Edits to a nanobody against a Thermococcus Roadblock/LAMTOR2 domain-containing protein

Target sequence: MGLLDRLRKLLRPESQEFLDFKDMLLRKFEISGFLLATTEGLPIGGTLESPEELSAKLPELKKGLAEIEPSNDYLVITPSAVYCILQVTSDVMMLTKGTRVLTWEEIEELKLATREELKL

Starting nanobody, numbered sequentially along its chain: QVQLQESGGGLVQAGGSLRLSCKASGIILSKNLVTWYRQAPGKERELVALITPKGRTNTVDSVKGRFTISRDNVQNTVYLEMNNLKPEDTAVYYCNAKDILTDVSYWGQGTQVTVSS

Predicted structure:
């Protein structure tokens, strides 16, 4: 990362915190929005609307899916969107909204990139 | 050896303020997801506030506007500033630090906060 890039980060408004990550999600995975939350339903960050409401519901939704098929991760496909419901760490969940069905290898890449973003 | 040590608890009148500290050794708190939890007698532990490595913060609705989480990277310490305290805030407060890449977490031993009416 060069000096100009560091200066740009320093001068960016707080609302632009996720711009580089969001751009990578869109370009690499065709994901247009995301939400990170704790497994207790507290939002950590993201771009999706109503983050408090979605974050509160996400753990219960995943629990309900697990009653049908136990898994750490789920793809939910609707006529209008593809959602990923992911266990990023034991305490952190992610909801994504996009247009393309990811392979399971791509889901593991997404989870790793998300952990790296949260570490930054 | 990783250690987290909470301090700053005590007895305070309703409406009062306290600042809790979570000082770490053996890890760098600015590289971890740091969370304050609390547990009142006979109740389950509940999440109170979090701060991410990038410094993004959030608090649960029951304390929003009253509690503020912050971090001092030089002192390797995370704070929970608690204002307008209420008797229902009485609990043992714990800090937790999680390394997001490894999913390893560490707990402090807790500090008692007692709010009298």
């Amino acid at each position: 990362m060069g000096l100009l890039d560091r200066l740009r980060k320093l001068l960016r408004p707080e609302s632009q915190e996720f711009l580089d990550f969001k751009d990578m999600l869109l370009r690499k995975f065709e994901i247009s929005g995301f939400l990170l939350a704790t497994t207790e339903g507290l939002p950590i960050g993201g771009t999706l609307e109503s983050p408090e409401e979605l974050s509160a519901k996400l753990p219960e939704l995943k629990k309900g899916l697990a009653e049908i098929e136990p898994s750490n991760d789920y793809l939910v496909i609707t006529p209008s969107a593809v959602y990923c419901i992911l266990q990023v760490t034991s305490d952190v969940m992610m909801l994504t909204k996009g247009t393309r069905v990811l392979t399971w290898e791509e889901i593991e890449e997404l989870k790793l990139a998300t952990r790296e973003e949260l570490k930054l | 050896q990783v250690q987290l040590q909470e301090s700053g608890g005590g007895l305070v009148q309703a409406g009062g303020s306290l600042r809790l500290s979570c000082k770490a050794s053996g890890i760098i708190l600015s590289k971890n997801l740091v969370t304050w939890y609390r547990q009142a007698p006979g109740k389950e532990r509940e999440l109170v506030a979090l701060i991410t490595p990038k410094g993004r913060t959030n608090t649960v609705d029951s304390v929003k506007g009253r509690f503020t989480i912050s971090r001092d990277n030089v002192q390797n310490t995370v704070y929970l500033e608690m204002n307008n305290l209420k008797p229902e805030d009485t609990a043992v407060y714990y800090c937790n630090a999680k390394d997001i890449l490894t999913d390893v977490s560490y707990w402090g031993q807790g500090t008692q906060v007692t709010v009298s009416s």

All structures and binding effects described here were computed, and none was measured.

1. The first variant carried D103G, which was predicted to be strongly destabilizing for binding. The binder's Asp103, in CDR3, had rested against target Thr89 and Ser90 and hydrogen-bonded to Ser90, including its backbone. With glycine, the binder could not be placed reliably, which suggested that the carboxylate helped anchor it to this target loop. The starting design remained the parent sequence.

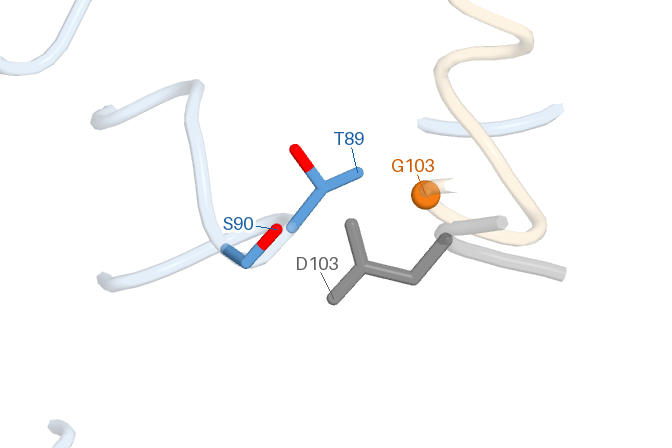
D103G beside target Thr89 and Ser90, with the old side chain gray, the new one orange and target residues blue. The close-ups each come from a single predicted structure, whose polar contacts are dashed; the text follows the consensus of the predictions, so the two can differ.

2. Owing to N58K/L101E, the modelled complex weakened greatly, and both edits were dropped. The binder's Asn58, in CDR2, had lain against target Leu42 and hydrogen-bonded to the backbone of Pro43. Its Leu101, in CDR3, had covered Arg115, Glu116 and Lys119 on the target's C-terminal helix. Both edits brought charge into close contacts, but no dependable pose emerged to show which mattered.

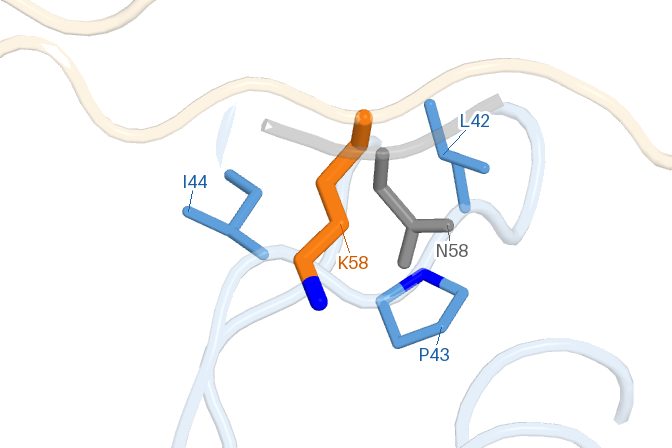
N58K with target Leu42, Pro43 and Ile44.

3. With P53A/I100L/D103G, predicted binding worsened sharply, so the parent sequence stood. The binder's Pro53, in CDR2, had contacted target Leu118 and Lys119, while its Ile100, in CDR3, had met Arg115 and Leu118. The variant's position on the target was uncertain. D103G had done as much alone, so little could be learned about the other edits.

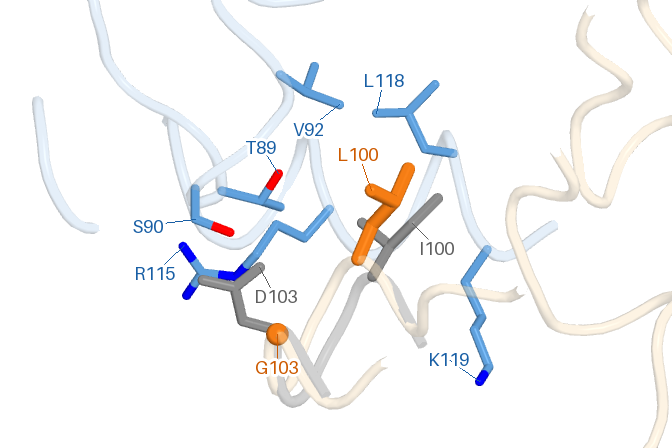
I100L/D103G overlaid on the parent pose, with target Thr89, Ser90, Arg115 and Leu118.

4. K31N, when placed in the parent sequence, shifted predicted binding unfavorably and was not kept. The binder's Lys31, in CDR1, had made a backbone hydrogen bond to target Lys119, whereas asparagine only grazed that residue. Since asparagine offers the same backbone groups, the side chain may have mattered indirectly, by positioning the loop.

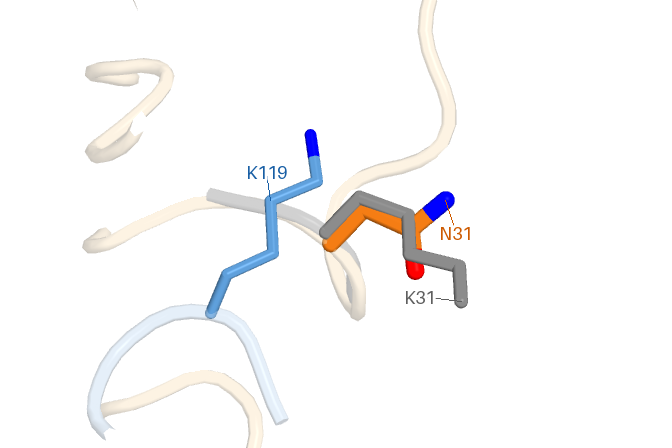
K31N next to target Lys119.

5. There was reason to expect that L33H/R56S/D103Q made binding much weaker, and the variant was set aside. The binder's Leu33, in CDR1, had only brushed target Val92. Its Arg56, in CDR2, had formed a salt bridge with target Glu17, hydrogen-bonded to the Ile44 backbone and leaned on Gly45. Serine lacked that reach, and glutamine removed the charge facing target Ser90. No trustworthy pose was found, and the effects could not be separated.

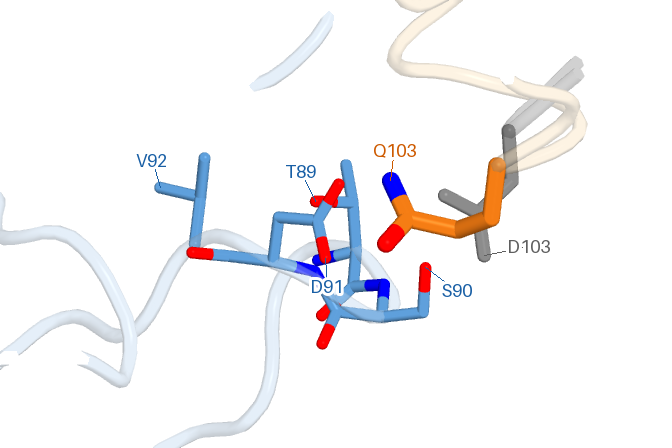
D103Q overlaid on the parent pose, with target Thr89, Ser90, Asp91 and Val92.

6. The next variant combined K54H/T59L/K98R and was computed to be severely destabilizing for binding, leaving the parent sequence in place. In the binder's CDR2, Lys54 had paired with target Glu117 and touched Leu120, while Thr59 had skimmed Leu42. Its Lys98, in CDR3, had hydrogen-bonded to target Ser90 and formed a salt bridge with Asp91. The variant had no well-defined placement. Histidine, shorter and mostly neutral, would be a poor partner for Glu117, though that edit was not isolated.

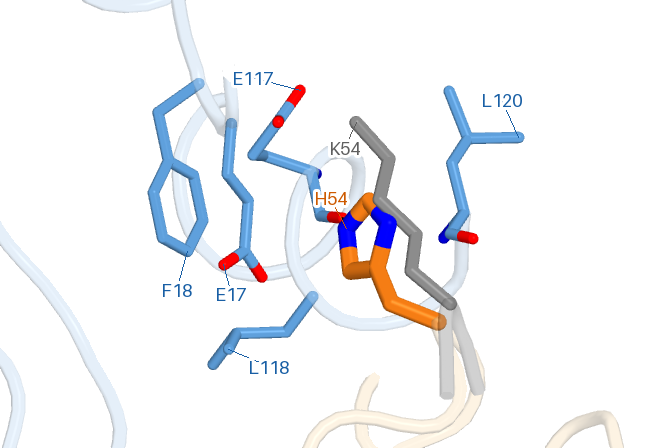
K54H with target Glu117, Leu118 and Leu120.

7. Owing to K98R alone, the predicted complex strengthened, and this variant became the parent sequence. The binder's Arg98 kept the close contact and salt bridge with target Asp91 but gave up lysine's hydrogen bond to Ser90. Binder Lys31 also settled against target Lys119. Arginine's broad guanidinium group may have suited the loop carboxylate better than lysine's amine did. The result pointed to K54H, T59L or their combination as the likely trouble in variant 6.

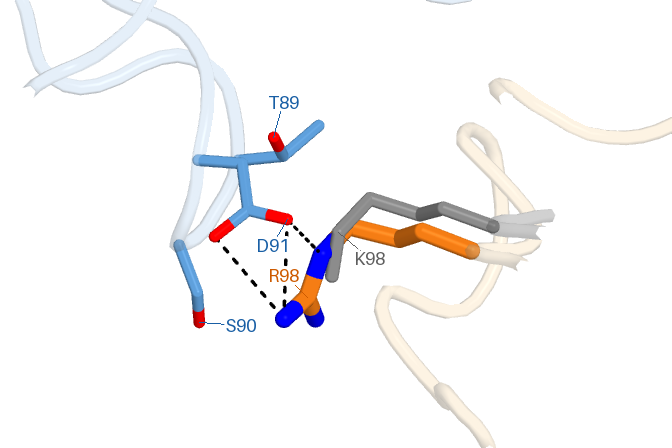
K98R with target Thr89, Ser90 and Asp91.

8. With N32Y/R56M/I100A, predicted binding improved greatly, and all three edits passed into the parent sequence. In the binder's CDR1, Asn32 had made no lasting contact, and tyrosine just reached target Lys119. Binder Arg56, by then lying against target Phe18 as well as pairing with Glu17, gave way to a methionine that touched both without a salt bridge. Binder Ala100 retained target Leu118 but lost Arg115. Elsewhere, binder Asp99 drew against target Lys119, while binder Lys31 eased off it and Leu101 loosened from target Arg115 and Glu116. Methionine plausibly suited the aromatic ring of Phe18, and alanine may have relieved crowding at the helix, but no single edit could be credited.

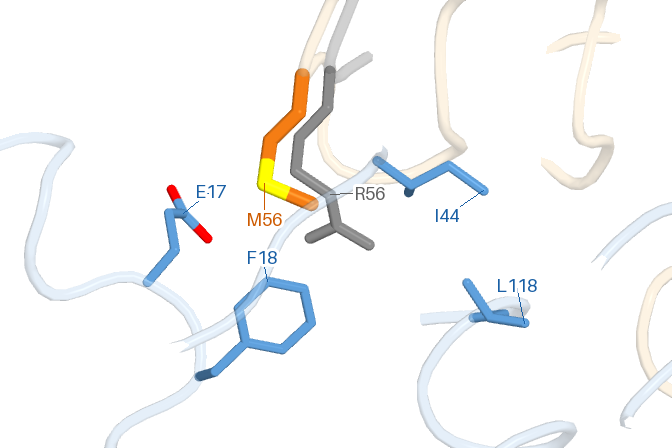
R56M with target Glu17, Phe18, Ile44 and Leu118.

9. K31F/N58I/A100S, when introduced into the parent sequence, moved predicted binding far in the unfavorable direction and was discarded. Isoleucine could not offer the side-chain hydrogen bonding of binder Asn58, which had engaged the target's Pro43 backbone. Serine put a hydroxyl where binder Ala100 had met the nonpolar target Leu118, and phenylalanine replaced the lysine whose backbone had engaged target Lys119. Without a credible pose, each remained only a possible cause.

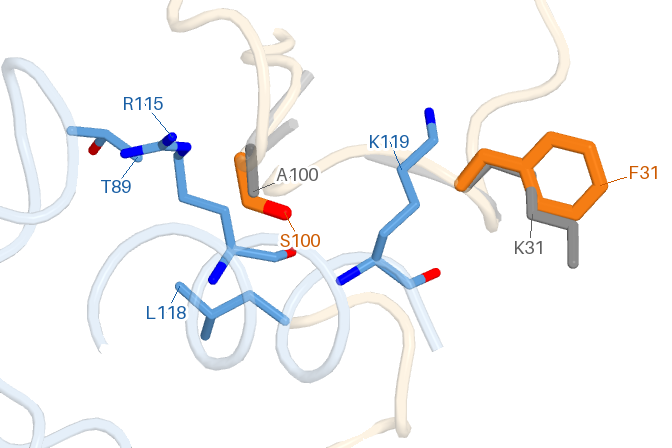
K31F/A100S overlaid on the parent pose, with target Arg115, Leu118 and Lys119.

10. The modelling gave reason to expect that N58S/R98H/D99N made binding far weaker, so none of these edits was retained. Binder Ser58 preserved the contacts with target Leu42 and Pro43. Binder His98 still touched target Asp91 and hydrogen-bonded to it and Thr89, but the salt bridge was gone. In CDR3, Asp99 had formed a salt bridge with target Lys119, whereas asparagine made no sustained contact. Binder Lys31 also lost its bond to target Lys119, Pro53 left target Leu118, and Met56 moved from target Glu17 to Ile44, which binder Thr52 now touched too. The lost charge pairs were the likeliest explanation, with the new hydrogen bonds apparently unable to compensate.

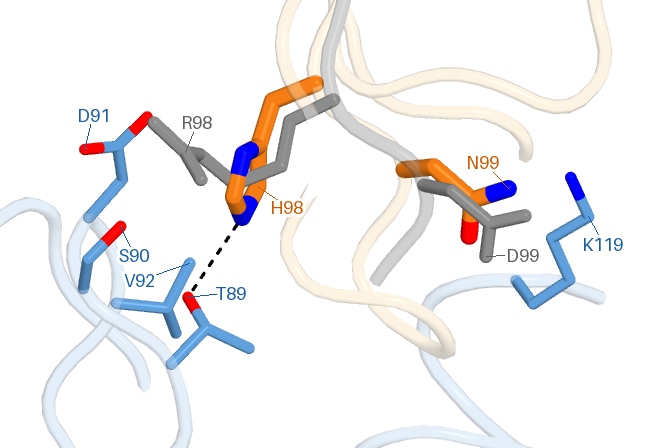
R98H/D99N with target Thr89, Asp91 and Lys119.

11. The variant bearing R98K/D103Q was predicted to be heavily destabilizing for binding and was not adopted. It yielded no reliable pose. Lysine at binder position 98 had paired with target Asp91 in the starting design, so reverting to it seemed unlikely to explain the whole loss. Suspicion fell more on glutamine, which is longer than Asp103 and a weaker hydrogen-bond acceptor for target Ser90.

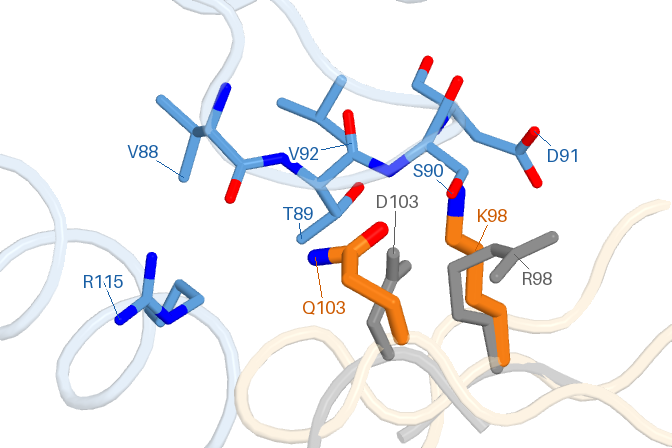
R98K/D103Q overlaid on the parent pose, with target Thr89, Ser90 and Asp91.

12. Owing to L50T/L101A, the computed complex weakened markedly, and the parent sequence was unchanged. The binder's Leu50, in CDR2, had nestled against target Leu42 and Ile44, while its Leu101 had only light contact with target Leu112, Arg115, Glu116 and Lys119. Both edits removed nonpolar bulk, and the binder no longer found a clear position. Poorer coverage of Leu42 and Ile44 was a plausible cause, though shortening Leu101 may have contributed.

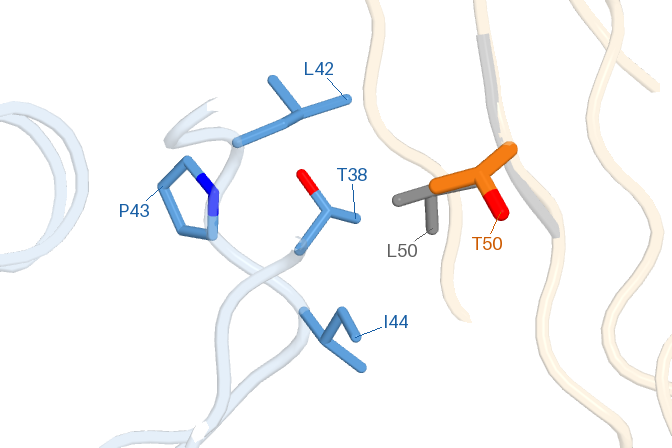
L50T overlaid on the parent pose, with target Thr38, Leu42 and Ile44.

13. With P53E, predicted binding worsened steeply, and proline was kept. The binder's Glu53 touched target Leu118 and Lys119 just as proline had, while binder Met56 shifted from target Phe18 to Ile44. These contacts did little to explain so large a loss. Proline's ring may have held CDR2 in shape, and a carboxylate beside Leu118, with no salt bridge to Lys119, may have been costly to shield from water.

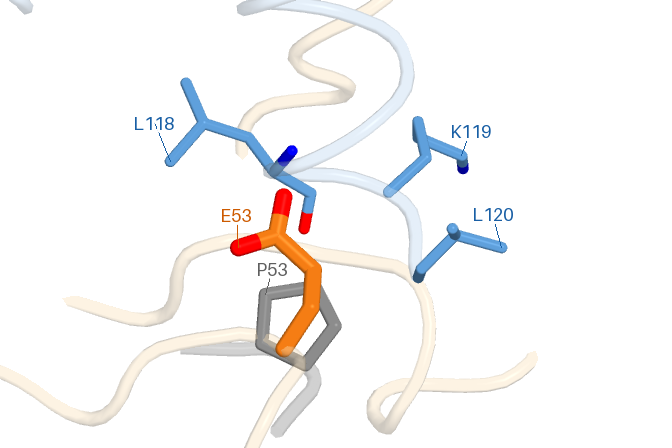
P53E with target Leu118, Lys119 and Leu120.

14. R98N/D103S, when placed in the parent sequence, shifted predicted binding very unfavorably and went no further. The binder adopted a different pose, in which Asn98 hydrogen-bonded to target Arg8 and Ser103 lay just within reach of it. The former contacts of these positions with target Thr89, Ser90 and Asp91 disappeared. Removing both charges had probably released the grip on that loop.

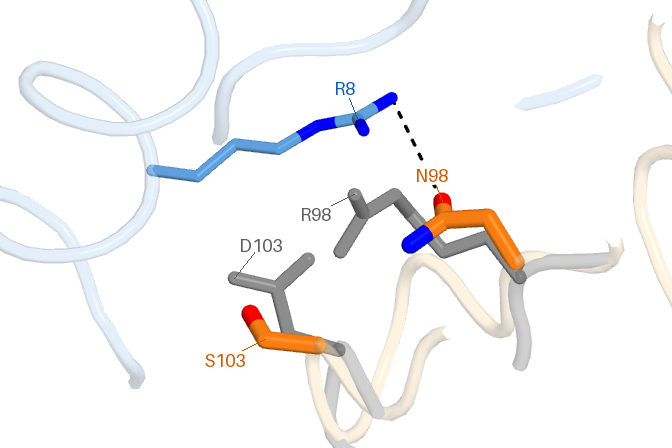
R98N/D103S near target Arg8, with the parent binder superimposed on the variant's pose.

15. There was reason to expect that D103Y made binding much weaker, and aspartate stayed. The binder again took up another pose, with Tyr103 against target Arg12 and Pro13 instead of Thr89 and Ser90. Both glycine and tyrosine had now fared poorly as lone edits here, which suggested that the site depended on aspartate's compact, charged hydrogen-bonding group more than on bulk.

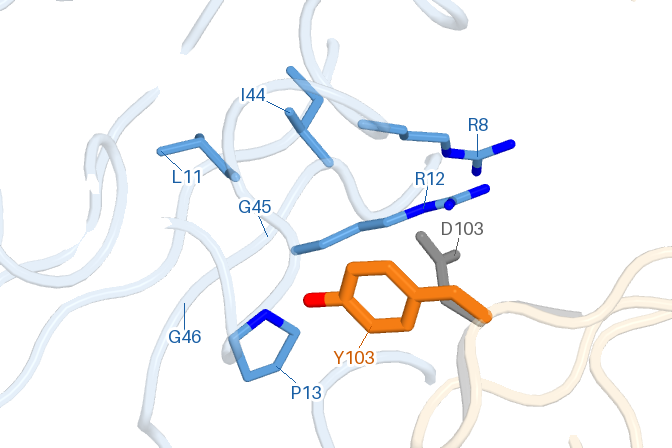
D103Y near target Arg12 and Pro13, with the parent binder superimposed on the variant's pose.

16. The variant with N58Y/L101W/D103Y was modelled as strongly destabilizing for binding and was not carried forward. Large aromatic side chains replaced the binder residues facing the target's Leu42 and Pro43, its C-terminal helix and its Ser90 loop, and the pose was unresolved. D103Y alone had already caused a large predicted loss, so tolerance for the other rings remained unknown.

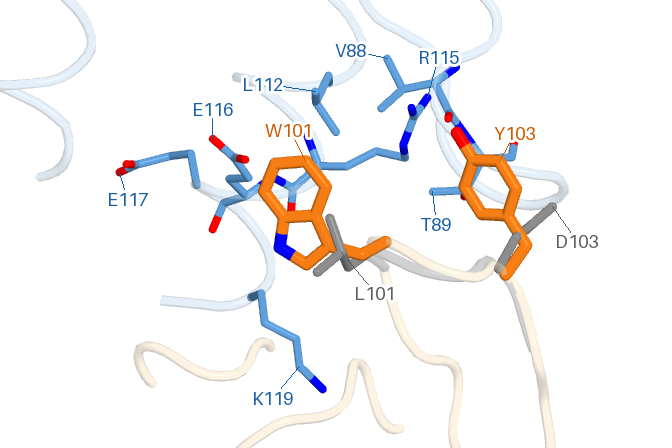
L101W/D103Y overlaid on the parent pose, with target Thr89, Arg115, Glu116 and Lys119.

17. Owing to Y32D/L50F, the predicted complex strengthened, and both edits were kept. Binder Phe50 maintained leucine's contacts with target Leu42 and Ile44 and extended to Thr38. Binder Asp32, like tyrosine, only grazed target Lys119. Binder Lys54 and Leu101 closed in on target Glu117 and Lys119, respectively. In the binder's framework, Tyr37 lost its hydrogen bond to target Glu40, and Leu47 withdrew from target Leu42. The larger ring probably covered the nonpolar patch more fully, although attraction between Asp32 and target Lys119 could also have helped.

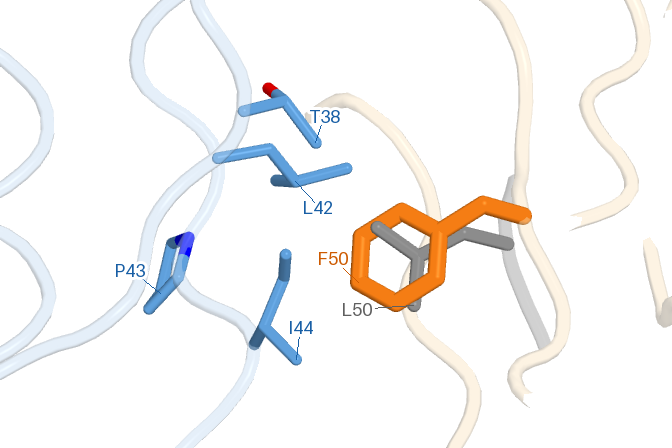
L50F with target Thr38, Leu42, Pro43 and Ile44.

Variant 17 was the best design overall. It differed from the start by N32D/L50F/R56M/K98R/I100A, with much better predicted binding and a confidently modelled interface.

Final sequence: QVQLQESGGGLVQAGGSLRLSCKASGIILSKDLVTWYRQAPGKERELVAFITPKGMTNTVDSVKGRFTISRDNVQNTVYLEMNNLKPEDTAVYYCNARDALTDVSYWGQGTQVTVSS

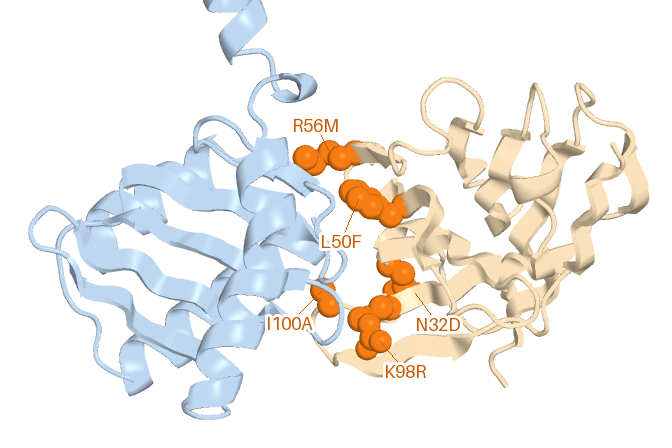
The whole final complex, with the target pale blue, the binder pale orange and the side chains that differ from the start as orange spheres.

The predictions favored a binder that held three regions of this target. At the target's Thr89 to Asp91 segment, they favored binder Asp103 for hydrogen bonding to Ser90, and arginine over lysine at position 98 for pairing with Asp91. Every variant that replaced Asp103 fared far worse.

At the target's C-terminal helix, they favored binder Lys54 opposite Glu117 and binder Asp99 opposite Lys119, around nonpolar contacts from the binder's Pro53, Ala100 and Leu101. Binder Lys31 added a backbone hydrogen bond to target Lys119.

Across the target's Thr38, Leu42 and Ile44, they favored a large nonpolar residue such as binder Phe50, flanked by framework Leu47 and by Asn58, which bonded to the target's Pro43 backbone. Nearby, binder Met56 could lie against target Glu17 and Phe18 without needing a salt bridge.

The firmest evidence came from lone edits, which supported Arg98 and argued against glycine or tyrosine at binder position 103, glutamate at 53 and asparagine at 31. The remaining preferences rested on contacts and combined edits, which cautioned against neutralizing binder positions 54, 98 and 99 or shrinking positions 50 and 101.